# Designing an antibody Fv against peptidase M15A

The target, peptidase M15A from Bacillota: MNNIQISKNFKLKEFQCGDGGYQVRLDSQVLKKLQELREQTGRPVLINSGYRTPSYNQQVGGSPRSQHLLGKAADIMVPGMELESLARVAEGIGFGGIGIYRTFIHVDVRSEKVRWKG

The starting Fv, numbered sequentially along each chain: VH: EVQLQQSGPGLVKPSQTLSLTCAISGDSVSTGGIAWNWIRQSPSRGLEWLGRTVYKLKWQNDYAVSVKSRITINPDTSKNQFSLQLNSVTPEDTAVYYCARETGESGYDKGPHALGVWGQGTMVTVSS VL: QAVVTQPASVSGSPGQSITISCTGTSSNIGEYYQVSWYQQHPGKAPKLIIYENKYRASGISYRFSGSKSGNTASLTISGLQAEDEANYYCSSYDGEISFGGGTKVTVL

The two are predicted to dock like this:
Amino acid sequence: MNNIQISKNFKLKEFQCGDGGYQVRLDSQVLKKLQELREQTGRPVLINSGYRTPSYNQQVGGSPRSQHLLGKAADIMVPGMELESLARVAEGIGFGGIGIYRTFIHVDVRSEKVRWKG
Amino acid sequence: EVQLQQSGPGLVKPSQTLSLTCAISGDSVSTGGIAWNWIRQSPSRGLEWLGRTVYKLKWQNDYAVSVKSRITINPDTSKNQFSLQLNSVTPEDTAVYYCARETGESGYDKGPHALGVWGQGTMVTVSS
Amino acid sequence: QAVVTQPASVSGSPGQSITISCTGTSSNIGEYYQVSWYQQHPGKAPKLIIYENKYRASGISYRFSGSKSGNTASLTISGLQAEDEANYYCSSYDGEISFGGGTKVTVL
């Protein structure tokens, strides 16, 4: 279920909630910018977390106002690429929110430019 | 309104274990994603973060590198408390100890890492 | 370890504005680092006043404002009042919370 190609390099399933269900939401700007990021890095982009249901978001300690609840965010990594370098690529593509965590970066399409360490 | 009430002995002998408890009212220690912290303050080192415990699918602890080998922070869901144990204390561990809750006021998808509610403080002296 | 630096003291007269600096490097105060500010009166616990560089904590007067530029975060207290006399600490986060050494504000 959700095994549907939605861009050159991404399937809808990659963005579904990580709770073992099949619920998914994905804002078109997230998909567009992630496809651009894939093309600029030339490397596979792994989606660690996409859409989160409200209950799953609470379980993982996510913010009640998380962009993941709206399908407007993704937690990503690119194997073999330093997270600060990946964050700089995401900055150039124009993601609004960018957070650097220990093993991944968070990207989202909020209108305000926001940067943080997680 | 969230409130934190500390308890524990104010005098500890060198080489023993410092043990403090922080009781929570107005919230649950197991509230997902809310971290519960210990901080200390001394004239020589100022404010010093020691560590935190947080529930995210499981209990996760983070400790300051300076005390990581000696510290344990434990939640107790049945009593709605969390504790600090600091082993093998020396006079350099003399300080006022605080527990603190991370603020729930956060930007979307970022942890504030800011300490919004503090306990009253417990003066702990390490002396023979 | 203290990775951020504050002046030891700042003073001002009632009604004036003062600014307290919190200075670091690109690796602890730069764009990806969030700064908080705490107020501490003698014998009391610290109280959060500013988080995420610029947002006031609940119940904090609009006289307190925070900003960050380059590797320096700033806390500004406008309309200085006697009760603002206290110690002020900045903090940053990079896997651990690090506090500045504190700034004593004296109201003349």

Every structure and outcome described here came from a model's predictions, not from experiment.

## The heavy-chain loops

The first candidate, H:Gly107 to Tyr, was predicted to bind about as well as the start, which remained the working design. (H: and L: mark the antibody's heavy and light chains; unprefixed residues belong to the target.) This CDR-H3 glycine had only grazed Ser63, whereas the tyrosine lay against Arg65 and made a backbone hydrogen bond to Arg110. Elsewhere H:Glu105 paired with Arg65, but H:Asp109 lost its backbone bond to Tyr101 and L:Tyr32 its packing against Glu91, so gains and losses may have cancelled.

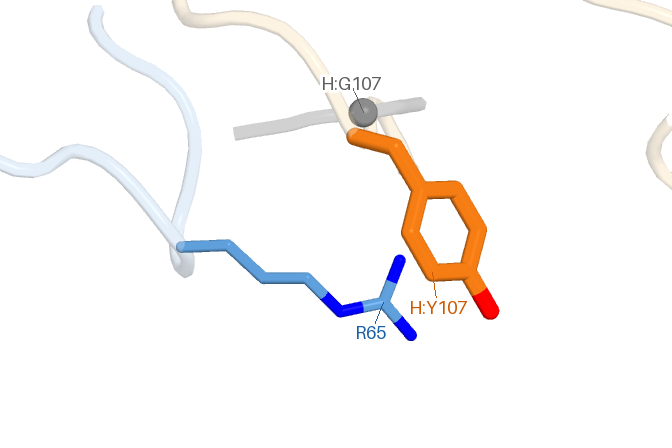
H:Gly107 to Tyr beside Arg65, with the old side chain in gray, the new one in orange and target residues in blue. In every panel, a dashed line is a polar contact in that particular model; the text follows the consensus of the predictions, so the two can differ.

For H:Gly32 to Asn, H:Gly107 to Ala and H:Asp109 to Asn together, the computed binding outlook was negative. H:Asn32, in CDR-H1, reached Gln58, while H:Ala107 found no steady partner. H:Asn109 hydrogen-bonded to Ser66 and His106 but lacked the aspartate's bonds to Tyr101 and the Gln67 backbone. That was a plausible cost, though no mutation was isolated.

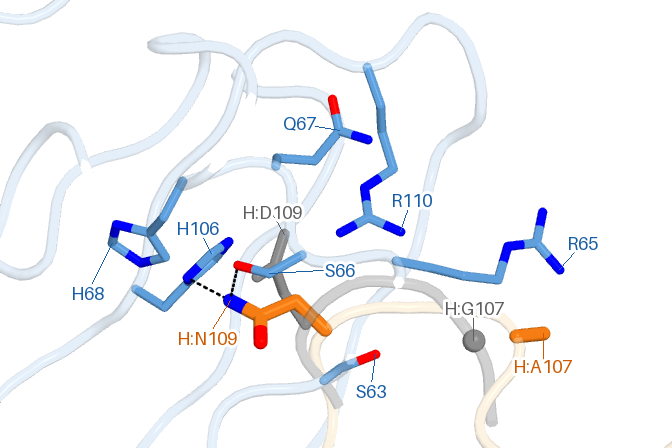
H:Asp109 to Asn and H:Gly107 to Ala, with Ser63, Ser66, Gln67 and His106 among the target residues shown.

Combining H:Gly33 to Val, H:Asp109 to Lys and L:Tyr32 to Arg gave a large loss in predicted affinity. The complex could not be modelled with confidence, leaving no new contacts to interpret. The candidate had reversed the charge of H:Asp109 and removed the CDR-L1 ring that nestled among Ile98, Ile100, Arg115, Trp116 and Lys117. Either could have been costly, as could the valine.

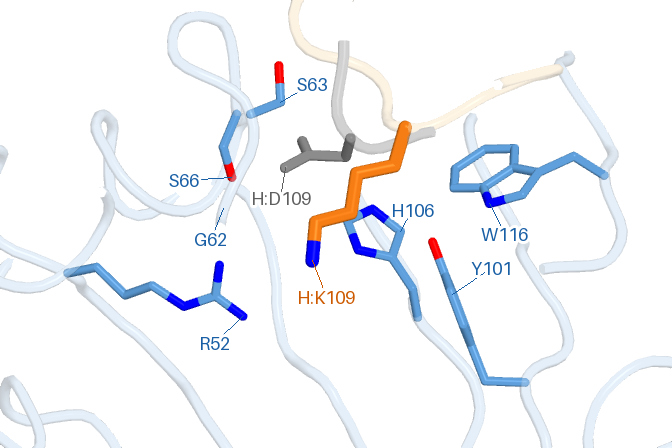
H:Asp109 to Lys, shown with Arg52, Ser66, Tyr101 and His106.

H:Gly32 to Arg was expected to come out behind the working design. The glycine had skimmed Gly61, and the arginine merely brushed Gln58 and Gln59. A long, charged side chain probably paid for its confinement here without finding an acidic partner.

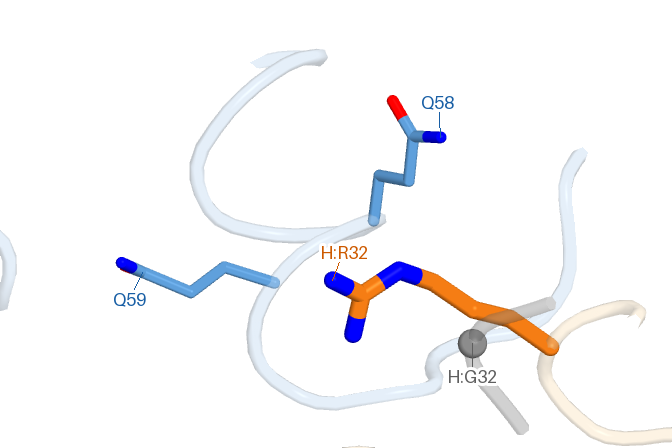
H:Gly32 to Arg near Gln58 and Gln59.

## The Lys117 region and the heavy-chain contacts

With L:Asp94 to Tyr, the modelled complex appeared less stable. This CDR-L3 aspartate had formed a salt bridge with Lys117, and the tyrosine made no lasting contact. Small gains in CDR-H3 apparently could not replace the charge pair.

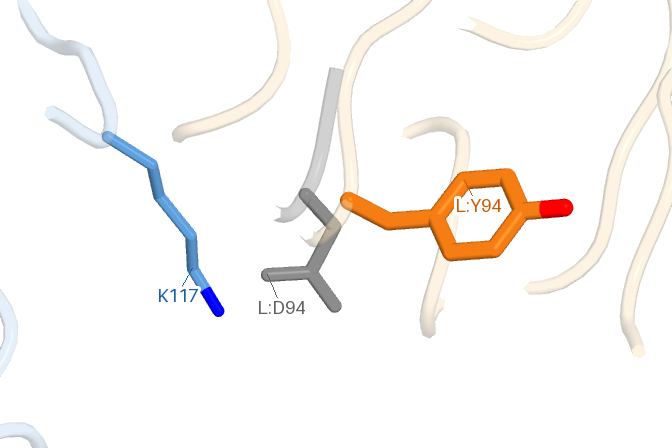
L:Asp94 to Tyr, shown with Lys117.

H:Gly32 to Ala made a stronger predicted binder and became the working design. Its methyl group rested against Gln59, and across the interface L:Tyr93 gained a hydrogen bond to the Gly118 backbone. Given the arginine result, the position seemed to suit a small side chain, which may also have steadied the loop.

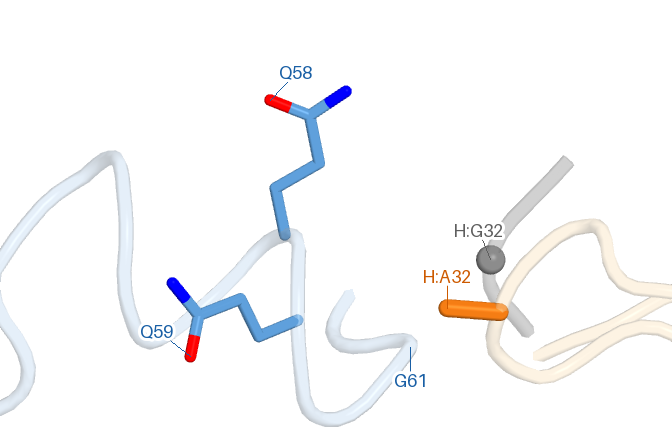
H:Gly32 to Ala near Gln58, Gln59 and Gly61.

For H:Tyr108 to Thr, the predicted outlook was weaker binding. In the working design, this tyrosine lay along Arg65 and bonded through its backbone to Arg110. The threonine gave up both for contact with Trp116, and L:Tyr32 lost its packing against Lys117. Leaving Arg65 without an aromatic neighbour was one likely cost.

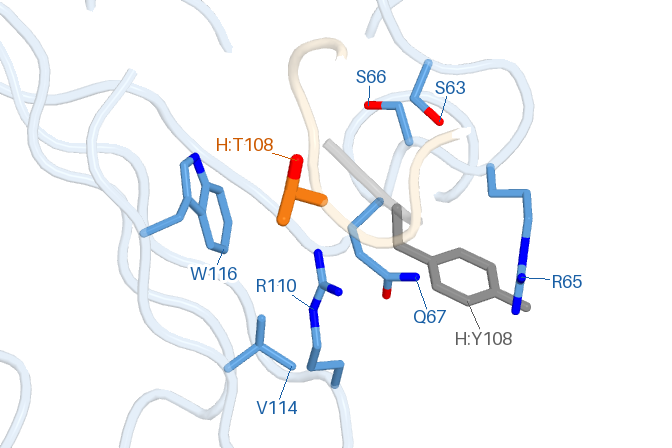
H:Tyr108 to Thr, with Arg65, Arg110, Val114 and Trp116 among the target residues shown.

L:Glu31 to Asp brought no real change in computed affinity and was not kept. The shorter acid still leaned on Arg115 but no longer formed a salt bridge with Lys113. It also escaped the nearby like charge of Glu91, so lost attraction and relieved repulsion may have balanced.

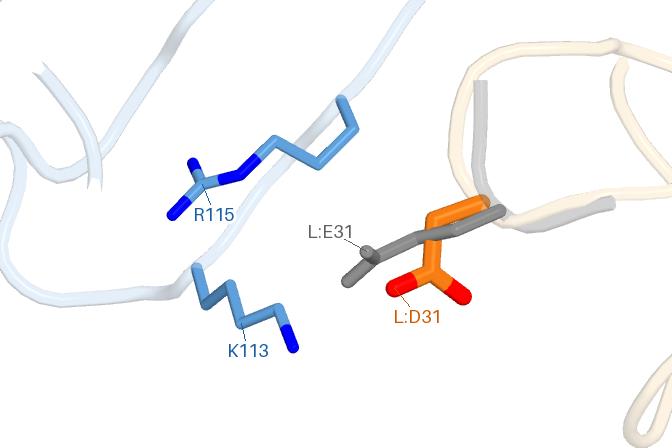
L:Glu31 to Asp beside Lys113 and Arg115.

L:Tyr93 to Phe was predicted to finish level with the working design, which stayed unchanged. Without the hydroxyl, the bond to the Gly118 backbone disappeared and the ring only grazed Lys117 and Gly118. L:Tyr33 also lost a hydrogen bond to Lys117. These bonds seemed to be worth little, perhaps because water could replace them.

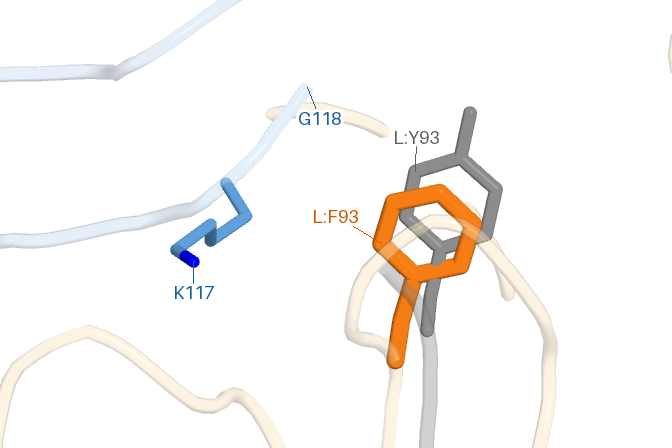
L:Tyr93 to Phe near Lys117 and Gly118.

## CDR-H3 around Arg65 and Tyr101

Carrying H:Gly107 to Tyr, H:Tyr108 to Thr and H:Lys110 to Gly, the modelled complex appeared more stable, and all three entered the working design. H:Tyr107 took over the old tyrosine's contacts with Arg65 and Arg110 and added a hydrogen bond to Arg65. H:Thr108 settled against Val114 and Trp116, where the lysine had been, while H:Gly110 made a backbone bond to Tyr101. Salt bridges also formed from H:Glu105 to Arg65 and from L:Lys54 to Glu112, although L:Tyr93 slipped off Gly118.

Alone, the tyrosine had been neutral and the threonine unfavorable, and the glycine had not been tried. The contacts suggested a joint rearrangement, with each residue filling a role another had vacated.

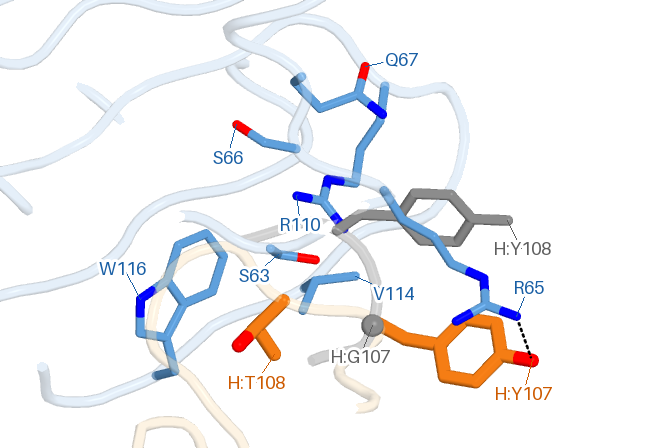
H:Tyr108 to Thr and H:Gly107 to Tyr, shown with Arg65, Arg110, Val114 and Trp116.

H:Gly110 to Pro was predicted to be a much weaker binder. The proline touched Tyr101 but lost the backbone bond to it. H:Asp109 left Gln67 and His106 for Arg52 and Ser63, and H:Tyr107 lost its hydrogen bond to Arg65. Proline has no amide hydrogen and restricts the backbone, so it probably forced the loop out of shape.

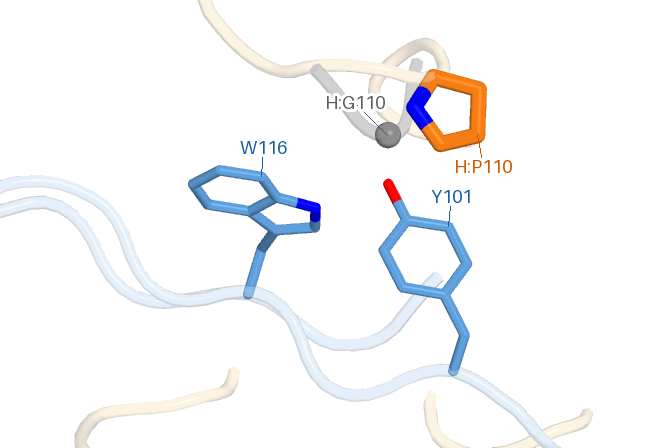
H:Gly110 to Pro beside Tyr101 and Trp116.

For H:Ser106 to Ile, the binding prediction was unfavorable. A backbone hydrogen bond to Ser63 gave way to simple packing, and the neighbouring H:Glu105 lost its salt bridge with Arg65. The branched, hydrophobic side chain may have fitted poorly in this polar stretch.

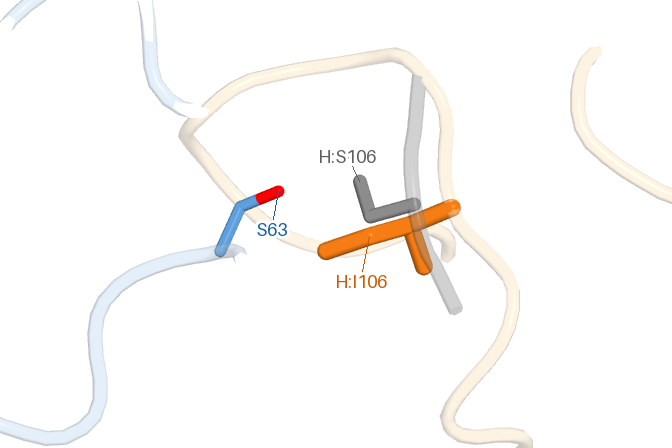
H:Ser106 to Ile next to Ser63.

H:Gly104 to Val, H:Tyr107 to Val and L:Asp94 to Asn together lowered the predicted affinity. H:Val104 remained at the fringe of Pro64. H:Val107 kept the backbone bond to Arg110 but let go of Arg65, and L:Asn94 did not hold Lys117. Salt bridges from H:Glu105 to Arg65 and from H:Asp109 to Arg110 also vanished. The cost could not be apportioned, but it echoed the earlier losses of a ring at Arg65 and an acid at Lys117.

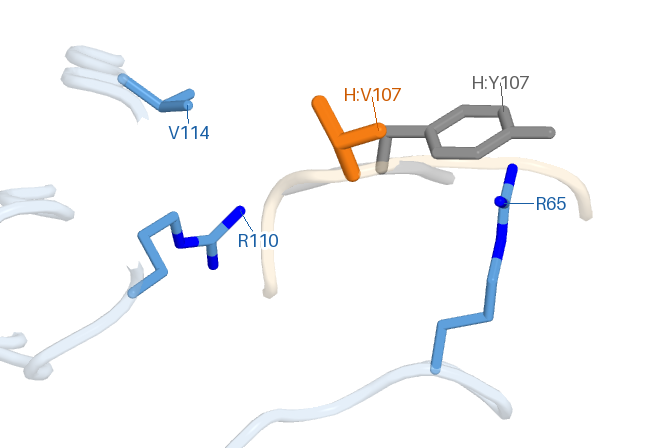
H:Tyr107 to Val, shown with Arg65, Arg110 and Val114.

## CDR-H2 and the light-chain loops

The candidate with H:Leu57 to Ser, L:Tyr93 to Met and L:Asp94 to Gln was expected to fall far behind the working design. None of the new side chains kept a steady contact. CDR-H2 lost the leucine's hydrophobic contact with Val60, and CDR-L3 again lost its salt bridge to Lys117. Loosening separate patches at once may explain the size of the drop.

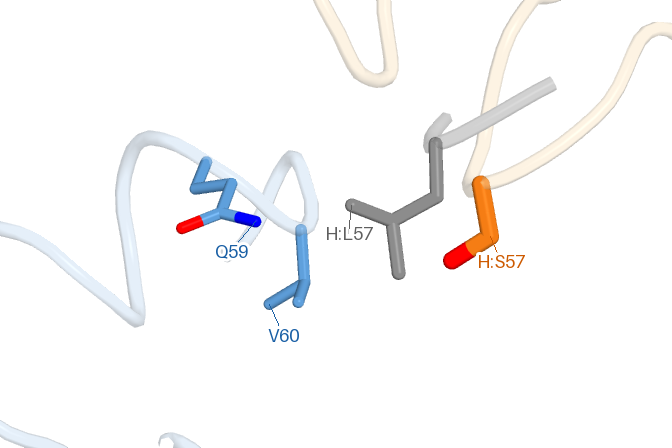
H:Leu57 to Ser near Gln59 and Val60.

With L:Tyr33 to Glu, the predicted complex appeared more stable, and the mutation was kept. The tyrosine had rested against Lys117 and hydrogen-bonded to it; the glutamate preserved the packing and formed a salt bridge. L:Tyr93 regained its bond to Gly118, while the hydrogen bonds from H:Ser106 to Ser63 and from H:Tyr107 to Arg65 lapsed. A second acid beside Lys117 apparently outweighed those losses.

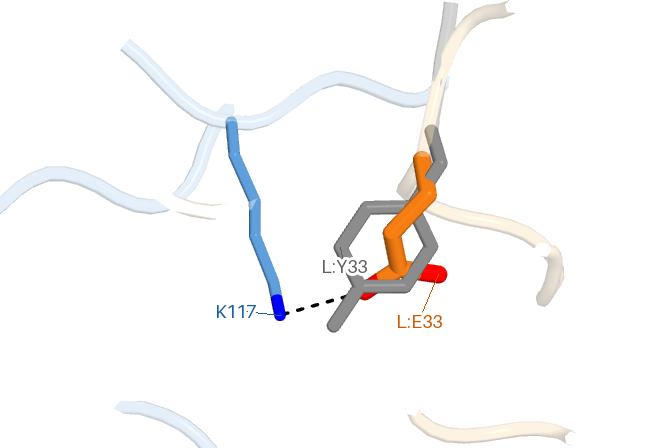
L:Tyr33 to Glu beside Lys117.

## What the target wants

That last candidate was the best overall, with a confidently modelled interface and far better predicted binding than the start. It carried H:Ala32, H:Tyr107, H:Thr108, H:Gly110 and L:Glu33.

Its sequence: VH: EVQLQQSGPGLVKPSQTLSLTCAISGDSVSTAGIAWNWIRQSPSRGLEWLGRTVYKLKWQNDYAVSVKSRITINPDTSKNQFSLQLNSVTPEDTAVYYCARETGESYTDGGPHALGVWGQGTMVTVSS VL: QAVVTQPASVSGSPGQSITISCTGTSSNIGEYEQVSWYQQHPGKAPKLIIYENKYRASGISYRFSGSKSGNTASLTISGLQAEDEANYYCSSYDGEISFGGGTKVTVL

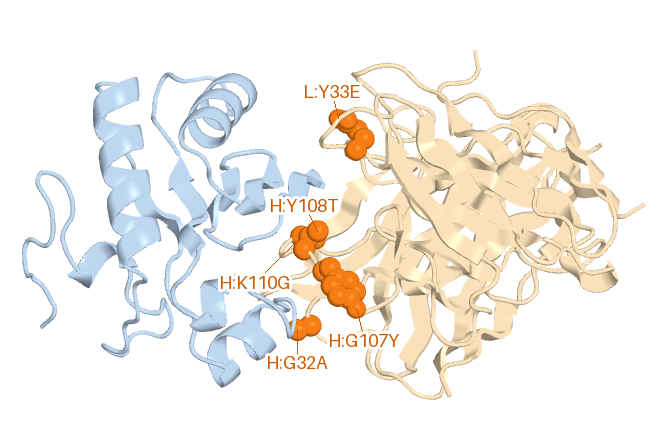
The final complex, with the target in pale blue, the binder in pale orange and the side chains that differ from the start as orange spheres.

On the light chain, the predictions favor acids at L:33 and L:94 to pair with Lys117, and a tyrosine at L:32 to lie among Ile98, Ile100 and Trp116 and bond to Glu91. L:31 accepts either acid, and L:93 either tyrosine or phenylalanine.

In CDR-H3, they favor an aromatic ring against Arg65, best supplied by H:Tyr107 together with H:Thr108 against Trp116 and H:Gly110 bonding to Tyr101. H:Asp109 suits the polar site formed by Ser66, Gln67, His106 and Arg110. Elsewhere they favor alanine at H:32, although it was not a clear contact in the final model, and leucine at H:57 against Val60. The cases for L:Tyr32, H:Asp109 and H:Leu57 rest on their contacts and on combined mutations only.

The predictions argue against proline at H:110, a bulky hydrophobe at H:106, a long basic side chain at H:32, and any change that removes an acid from Lys117 or leaves Arg65 without its ring.